The target is the cyclic di-GMP phosphodiesterase response regulator RpfG from the Terrabacteria group, possibly just one domain of it.

Target sequence: MLPIADWVLKHHEWWNGGGYPLALSGEEIPLECRILAIADAYDAMTSDRPYRKAMSHAAAVKELQAYSGRQFDPSLVDIFTSIYGEHA

Starting antibody Fv, numbered sequentially along each chain: VH: EVHLLESGGNLVQPGGSLRLSCAASGFTIDDYPMSWVRQAPGKGLEWVSGVSGIDDTIDYADAVKGRFTITRDNSKNTLYLQMNSLRAEDTAIYYCAKDLRPITPGAFDSWGQGTLVTVSS VL: DIQMTQSPSSLSASVGDRVTITCQASQDISNFLAWYQQKPGKAPELRIYDASTLQTGVPSRFSGSGSGTDFTFTISSLQPEDIATYYCQQDFKRLLTFGPGTKVDIK

Predicted structure:
């Protein structure tokens, strides 16, 4: 119960401390929340919505990289793009 | 072509309410963060409120928190600003602005013409 | 909140002059800075984002530089249509803030 509620509470925290509710920064943010932030943004960009077509994988990766060091943990962005972002 | 058209600005007394509308065309309002930015006569730009494109997170400047409510109606491709408990210092031109990037409000690549709100007794 | 300052508050220059405007942030904002041009009676228009990237359609005489806390906006050869007020804006944190503006006129 508490770890899941904690992750829901903190997955809007930004790597740079500009998020909410606690304005945690860097490694003060639980690892699970830092991963969830990237995964949620990627999923939202690459999924169809009632009023928006999905972005391509390449476009979504560029957006994650543009926000690296702001919202997203730079190390996790690098890992994500090296494992899941490259296509042939 | 992206186009934003604000409406609803008017003369109101202190303590009054107004609802501003921003009709969007040329893009889907759900695709991008949207913001309201105001400019008091002869003054600079002040960000008022924004809604994120990804998780619909809403933020307000401290000066308007608790009095203003931003909403987005994707079915009408329209952004709204409900302004309650208006004060003289809320007098400004209110601009609707579209974000360049899809995640959170940042740089605004498209702006409406603005709508004038005057709060005076 | 991140406070933004601009210098100068106003300037006058001749057509063809190089014009430089500076913007300072109260904390390190990396390259998360935008510049807007606002002509009298008009809405602002984006000129530069990410400190140095020209928005599509912006003339090459406009440029931006800097990172961290100190940023510069330059017009390499001032033209009559560049009469406007110029604002910097940080988008490093979610509570966005603008500089107070720099008014640019022609002598």
């Amino acid at each position: 119960m508490l770890p899941i509620a904690d992750w829901v509470l903190k997955h809007h925290e930004w790597w740079n401390g500009g998020g909410y509710p606690l304005a945690l920064s860097g490694e003060e943010i639980p690892l699970e929340c830092r991963i969830l932030a990237i995964a949620d943004a990627y999923d939202a960009m690459t999924s169809d919505r009632p009023y928006r077509k999905a972005m391509s994988h390449a476009a979504a990766v560029k957006e994650l990289q543009a926000y690296s060091g702001r919202q997203f943990d730079p190390s996790l962005v690098d890992i994500f793009t090296s494992i899941y972002g490259e296509h042939a | 072509e992206v186009h934003l058209l604000e409406s609803g600005g008017n003369l109101v007394q202190p303590g009054g309410s107004l609802r501003l509308s921003c009709a969007a065309s040329g893009f889907t309002i759900d695709d991008y963060p949207m913001s309201w930015v105001r400019q008091a006569p002869g003054k600079g730009l002040e960000w008022v409120s924004g809604v994120s494109g990804i998780d619909d997170t809403i933020d307000y400047a401290d000066a308007v928190k608790g009095r203003f409510t931003i909403t987005r109606d994707n079915s009408k491709n329209t952004l709204y600003l409900q302004m309650n408990s208006l004060r003289a210092e809320d007098t400004a031109i209110y601009y609707c602005a579209k974000d360049l990037r899809p995640i959170t409000p940042g740089a605004f690549d498209s702006w409406g013409q603005g709508t004038l709100v005057t709060v005076s007794s | 909140d991140i406070q933004m300052t601009q210098s100068p508050s106003s300037l006058s220059a001749s057509v063809g002059d190089r014009v430089t405007i500076t913007c300072q942030a109260s904390q390190d904002i990396s390259n998360f800075l935008a510049w807007y041009q606002q002509k009298p009676g008009k809405a602002p228009e984006l000129r530069i984002y990410d400190a140095s990237t020209l928005q599509t359609g912006v003339p090459s005489r406009f440029s931006g530089s800097g990172s961290g806390t100190d940023f510069t906006f330059t017009i390499s050869s001032l033209q009559p249509e560049d009469i406007a007020t110029y604002y910097c804006q940080q988008d490093f944190k979610r509570l966005l803030t603008f500089g107070p503006g720099t008014k640019v006129d022609i002598k």

Every structure here, and every gain, loss or lack of change, was computed rather than measured.

The first variant combined heavy-chain Asp30→Tyr, Asp31→Trp and Thr57→Trp, and was predicted to be deleterious. The aspartates had formed salt bridges with the target's Arg49 and Arg52, respectively, while Thr57 had hydrogen-bonded to its Tyr20. Bulky, uncharged rings cannot form salt bridges, but the variant had no reliable binding pose to show which swap mattered.

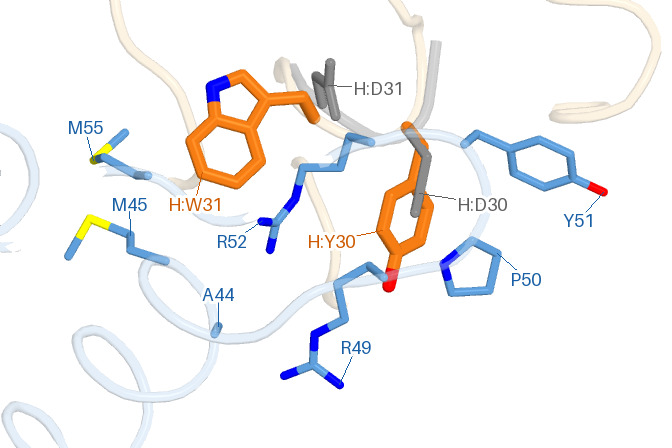
Heavy-chain Asp30→Tyr and Asp31→Trp near the target's Arg49 and Arg52, with old side chains gray, new ones orange and target residues blue. Throughout, dashed lines are the polar contacts of just the one model drawn; a bond that most other predictions lack is treated as absent in the text.

Pairing heavy-chain Arg101→Lys with light-chain Phe32→Asp was also predicted to be deleterious. Arg101, in CDR-H3, had made a salt bridge with the target's Glu63 and rested against Ala66 and Tyr67; Phe32 had lain against the target's Arg70. Lysine kept the charge and aspartate could in principle attract Arg70, but both gave up flat packing surfaces. The new contacts could not be resolved.

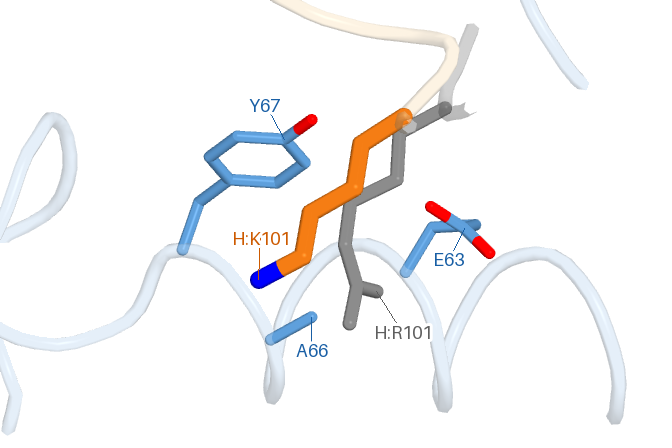
Heavy-chain Arg101→Lys beside the target's Glu63, Ala66 and Tyr67.

Heavy-chain Arg101→Lys returned alongside light-chain Asp91→Ser, and the prediction was deleterious. Asp91 had made a backbone hydrogen bond with the target's Arg70. Serine could do the same in principle, yet the pose became uncertain. Lysine was a common suspect in this variant and the previous one, though it was never tested alone.

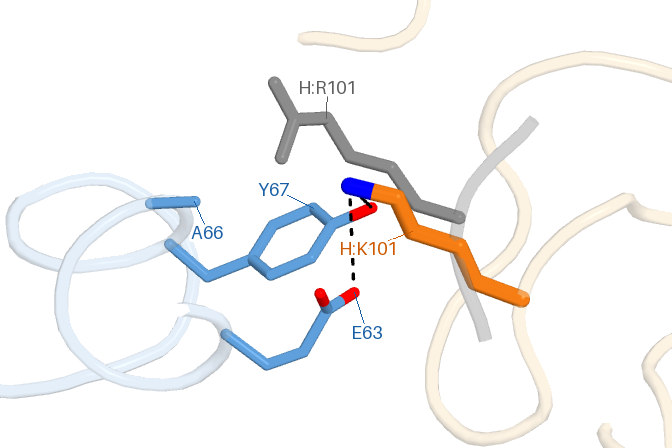
Heavy-chain Arg101→Lys with the target's Glu63, Ala66 and Tyr67.

Heavy-chain Asp30→Gly with Thr104→Leu was predicted to be neutral. Gly30 lost the salt bridge to the target's Arg49 and only grazed Arg52. Leu104 gave up threonine's hydrogen bonds to the target's Arg70 and Gln71, but nestled among those residues, Trp14 and Tyr67, with a backbone hydrogen bond to Tyr67. Heavy-chain Thr28 and Thr57 and light-chain Arg94 also lost contacts. Gains and losses may have cancelled, and the starting design remained the current lead.

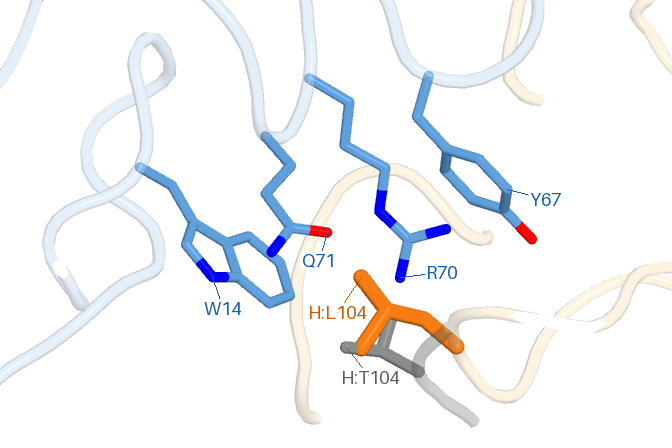
Heavy-chain Thr104→Leu among the target's Trp14, Tyr67, Arg70 and Gln71.

Combining heavy-chain Asp30→Gly with Thr104→Gly was predicted to be beneficial. Gly30 again merely brushed the target's Arg52, while Gly104 hydrogen-bonded to Arg70 and Gln71 through its backbone. Heavy-chain Thr28 lost its hydrogen bond to the target's Tyr51, but new packing appeared between heavy-chain Ile103 and the target's Glu63, heavy-chain Pro105 and Trp14, and light-chain Phe32 and Tyr67.

Only position 104 differed from the previous variant, so glycine suited it better than leucine, perhaps by letting the loop settle closer. Both swaps entered the current lead.

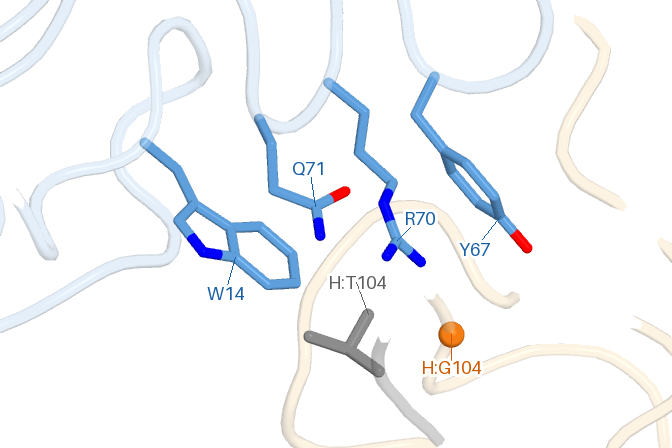
Heavy-chain Thr104→Gly beside the target's Trp14, Tyr67, Arg70 and Gln71.

Light-chain Phe32→Leu and Phe92→Lys together were predicted to be strongly deleterious. Phe32 had leaned on the target's Tyr67 and Arg70, and Phe92 had met its Asn16 through packing and a backbone hydrogen bond. No dependable pose emerged. Aromatic rings sit well against flat arginine and amide groups, so losing them may have been costly.

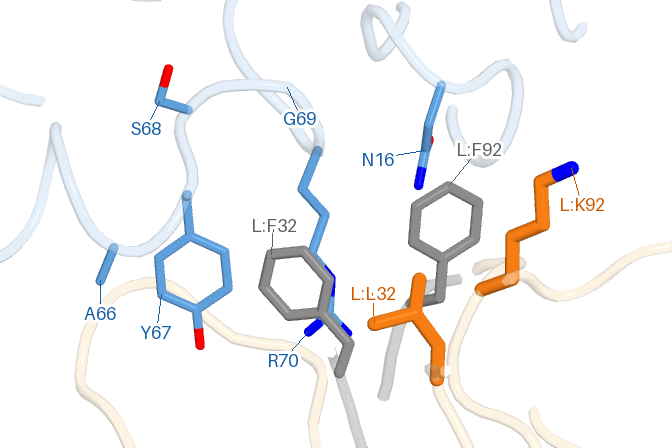
Light-chain Phe32→Leu and Phe92→Lys near the target's Asn16, Tyr67 and Arg70.

For light-chain Phe92→Leu with Arg94→Glu, the predicted effect was also strongly deleterious. Leucine kept a hydrophobic group at the position facing the target's Asn16, but without the ring. Glutamate reversed the charge where Arg94 had rested against the target's Trp14 and Tyr20, and aromatic faces generally prefer cations to anions. With the pose unresolved, either swap could have been responsible.

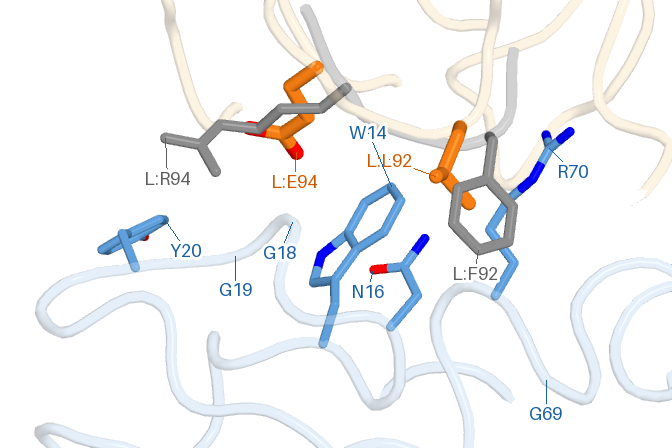
Light-chain Phe92→Leu and Arg94→Glu near the target's Trp14, Asn16 and Tyr20.

Heavy-chain Thr28→Arg plus light-chain Phe92→Gln was predicted to be highly deleterious. Thr28 had offered a compact surface to the target's Tyr51, and arginine was much longer and charged. Glutamine might have hydrogen-bonded to the target's Asn16, but no trustworthy pose supported that. Positively charged, aliphatic and polar replacements for Phe92 had now all accompanied large setbacks.

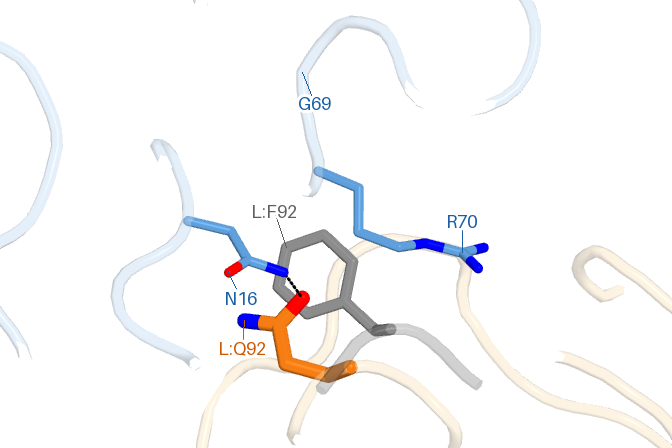
Light-chain Phe92→Gln beside the target's Asn16, Gly69 and Arg70.

A variant carrying heavy-chain Arg101→Leu and light-chain Phe32→Tyr was predicted to be strongly deleterious. In the current lead, Arg101 spanned the target's Glu63, Ala66 and Tyr67; leucine lacked its reach and charge. Tyrosine added only a hydroxyl to the ring facing the target's Tyr67 and Arg70. The variant could not be placed reliably, leaving the hydroxyl's own effect unknown.

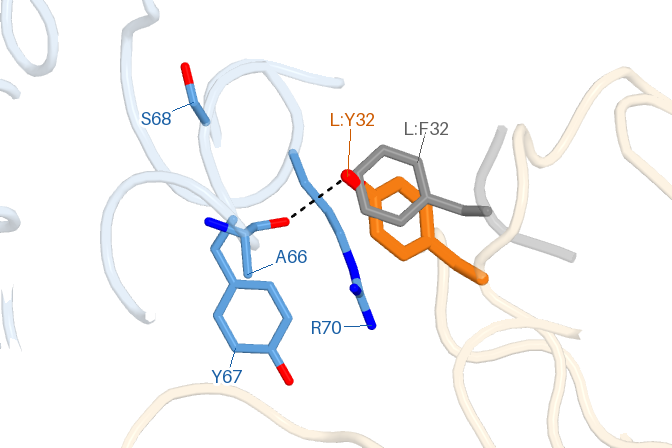
Light-chain Phe32→Tyr near the target's Ala66, Tyr67 and Arg70.

The prediction for heavy-chain Asp31→Glu with Arg101→Phe was deleterious. Glutamate lengthened the acid that had lain against the target's Arg52. Phenylalanine restored a flat group at position 101, but offered no positive charge to the target's Glu63. The new contacts were uncertain, though the results so far suggested that arginine's shape and charge both helped.

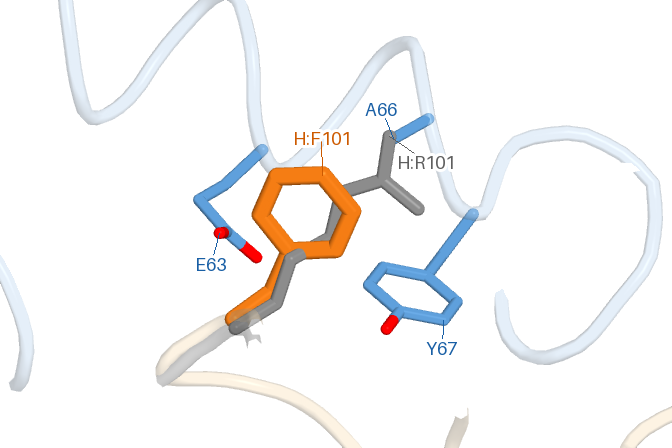
Heavy-chain Arg101→Phe beside the target's Glu63, Ala66 and Tyr67.

Heavy-chain Gly104→Met, joined by light-chain Lys93→Trp and Arg94→Leu, was predicted to be highly deleterious. Methionine added bulk where glycine's backbone had bonded to the target's Arg70 and Gln71. Tryptophan enlarged the residue touching the target's Gly18, and leucine shortened the one against Trp14 and Tyr20. Crowding was plausible, but no credible pose was available to confirm it.

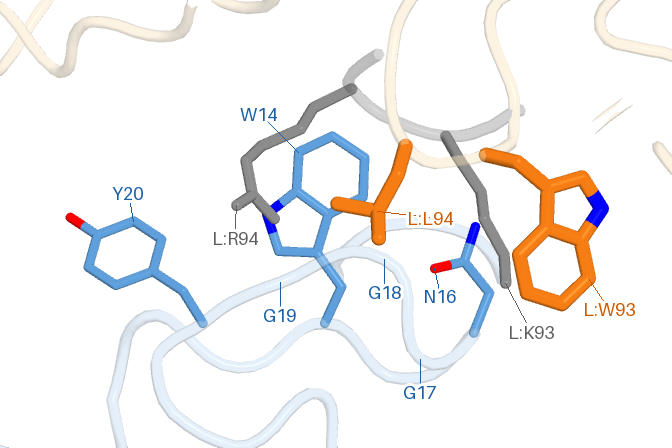
Light-chain Lys93→Trp and Arg94→Leu near the target's Trp14, Gly18 and Tyr20, with the variant laid onto the earlier design's pose.

Heavy-chain Pro102→Glu with light-chain Lys93→Arg was likewise predicted to be strongly deleterious. Pro102 had sat against the target's Met55 and Glu63, so glutamate risked putting like charges together. Arginine kept lysine's charge near the target's Gly18 but widened the tip. Repulsion was only an inference, since the pose was unresolved.

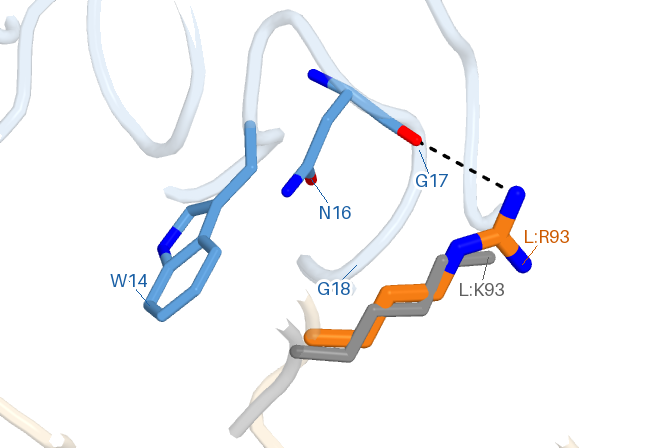
Light-chain Lys93→Arg near the target's Trp14, Asn16, Gly17 and Gly18.

Together, heavy-chain Asp31→Ser, heavy-chain Pro102→Val and light-chain Thr53→Ser were predicted to be beneficial. Ser31 stayed against the target's Arg52 and added a hydrogen bond to the backbone of Tyr51. Val102 kept the contact with the target's Met55 and made a backbone hydrogen bond to Glu63, plausibly because valine has the backbone NH that proline lacks. Heavy-chain Gly104 also gained a backbone bond to the target's Tyr67.

Light-chain position 53 had no consistent target contact before or after. All three swaps joined the current lead, their individual contributions unknown.

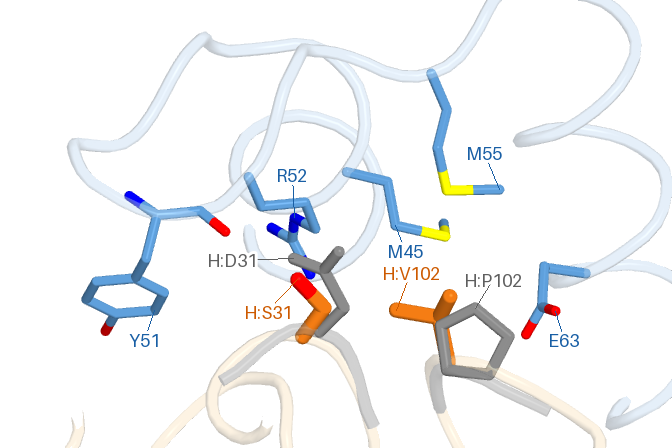
Heavy-chain Asp31→Ser and Pro102→Val near the target's Tyr51, Arg52, Met55 and Glu63.

Heavy-chain Ile54→Tyr with Pro105→Glu was predicted to be deleterious. Tyr54 kept isoleucine's contacts with the target's Ala44 and Arg49 and also reached Ala41. Glu105, however, only skimmed the target's Trp14 and Arg70, where proline had provided packing and a backbone hydrogen bond, respectively. Although some contacts appeared elsewhere, heavy-chain Gly104 lost its backbone bonds to the target's Tyr67 and Arg70. Proline's rigidity may have held that part of the loop in place.

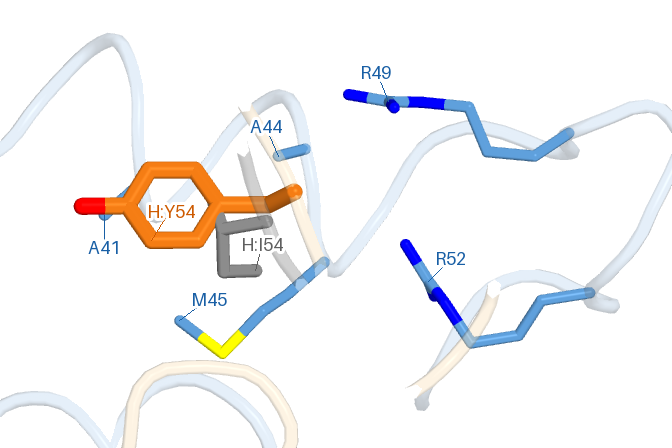
Heavy-chain Ile54→Tyr near the target's Ala41, Ala44 and Arg49.

Heavy-chain Asp55→Glu paired with light-chain Arg94→Ile was predicted to be beneficial. Asp55 had scarcely reached the target's His12, whereas the longer glutamate hydrogen-bonded to it. Ile94 kept a hydrophobic contact with the target's Trp14 while giving up arginine's contacts with Tyr20 and Gly18. Neighboring light-chain Lys93 gained packing against the target's Asn16 and a hydrogen bond to its backbone. These gains apparently outweighed the losses, and both swaps passed into the current lead.

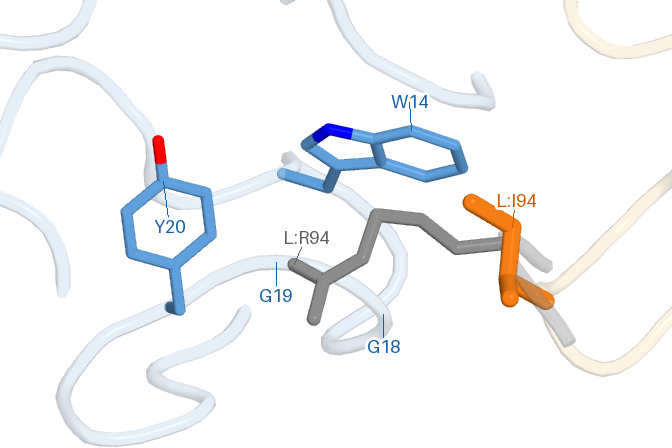
Light-chain Arg94→Ile near the target's Trp14, Gly18 and Tyr20.

Heavy-chain Pro105→Ile, combined with light-chain Asp91→Asn and Phe92→Ile, was predicted to be strongly deleterious. Pro105 and Asp91 had made backbone hydrogen bonds with the target's Arg70, and Phe92 with its Asn16. No reliable pose remained. Removing proline's constraint, an acid near Arg70 and an aromatic ring may have unsettled these contacts, since side chains help position the backbone.

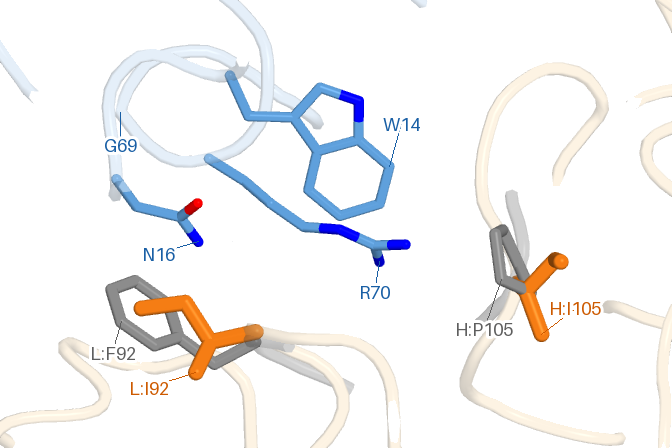
Heavy-chain Pro105→Ile and light-chain Phe92→Ile near the target's Trp14, Asn16 and Arg70.

The best design overall carried heavy-chain Asp30→Gly, Asp31→Ser, Asp55→Glu, Pro102→Val and Thr104→Gly, plus light-chain Thr53→Ser and Arg94→Ile. It was predicted to be far better than the start, with moderate confidence in its interface.

Final design: VH: EVHLLESGGNLVQPGGSLRLSCAASGFTIGSYPMSWVRQAPGKGLEWVSGVSGIEDTIDYADAVKGRFTITRDNSKNTLYLQMNSLRAEDTAIYYCAKDLRVIGPGAFDSWGQGTLVTVSS VL: DIQMTQSPSSLSASVGDRVTITCQASQDISNFLAWYQQKPGKAPELRIYDASSLQTGVPSRFSGSGSGTDFTFTISSLQPEDIATYYCQQDFKILLTFGPGTKVDIK

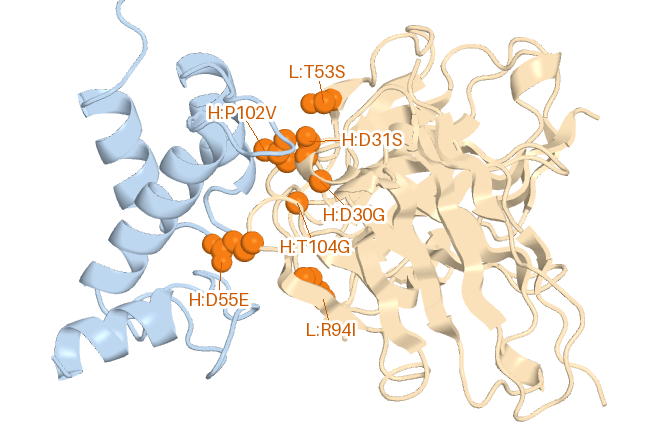
The whole final complex, with the target pale blue, the binder pale orange and side chains that differ from the start as orange spheres.

The predictions favored a close-fitting CDR-H3 against the target's Glu63, Tyr67 and Arg70. On the heavy chain, that meant long, positive Arg101, compact hydrophobic Val102, Ile103 against the target's Met45 and Phe72, tiny Gly104 and rigid Pro105, with backbone hydrogen bonds doing much of the work. Farther out, they favored small polar Ser31 by the target's Arg52 and Glu55 long enough to reach His12.

On the light chain, they favored aromatic Phe32 against the target's Tyr67 and Arg70, Asp91 by Arg70, Phe92 and Lys93 at Asn16, and hydrophobic Ile94 against Trp14.

They discouraged replacing heavy-chain Arg101 or Pro105, or either of those light-chain phenylalanines. Bulk at heavy-chain 104 also looked unhelpful, as did acids at heavy-chain 102 or light-chain 94. Because swaps always came in combinations, most of these preferences for single positions remained inferences.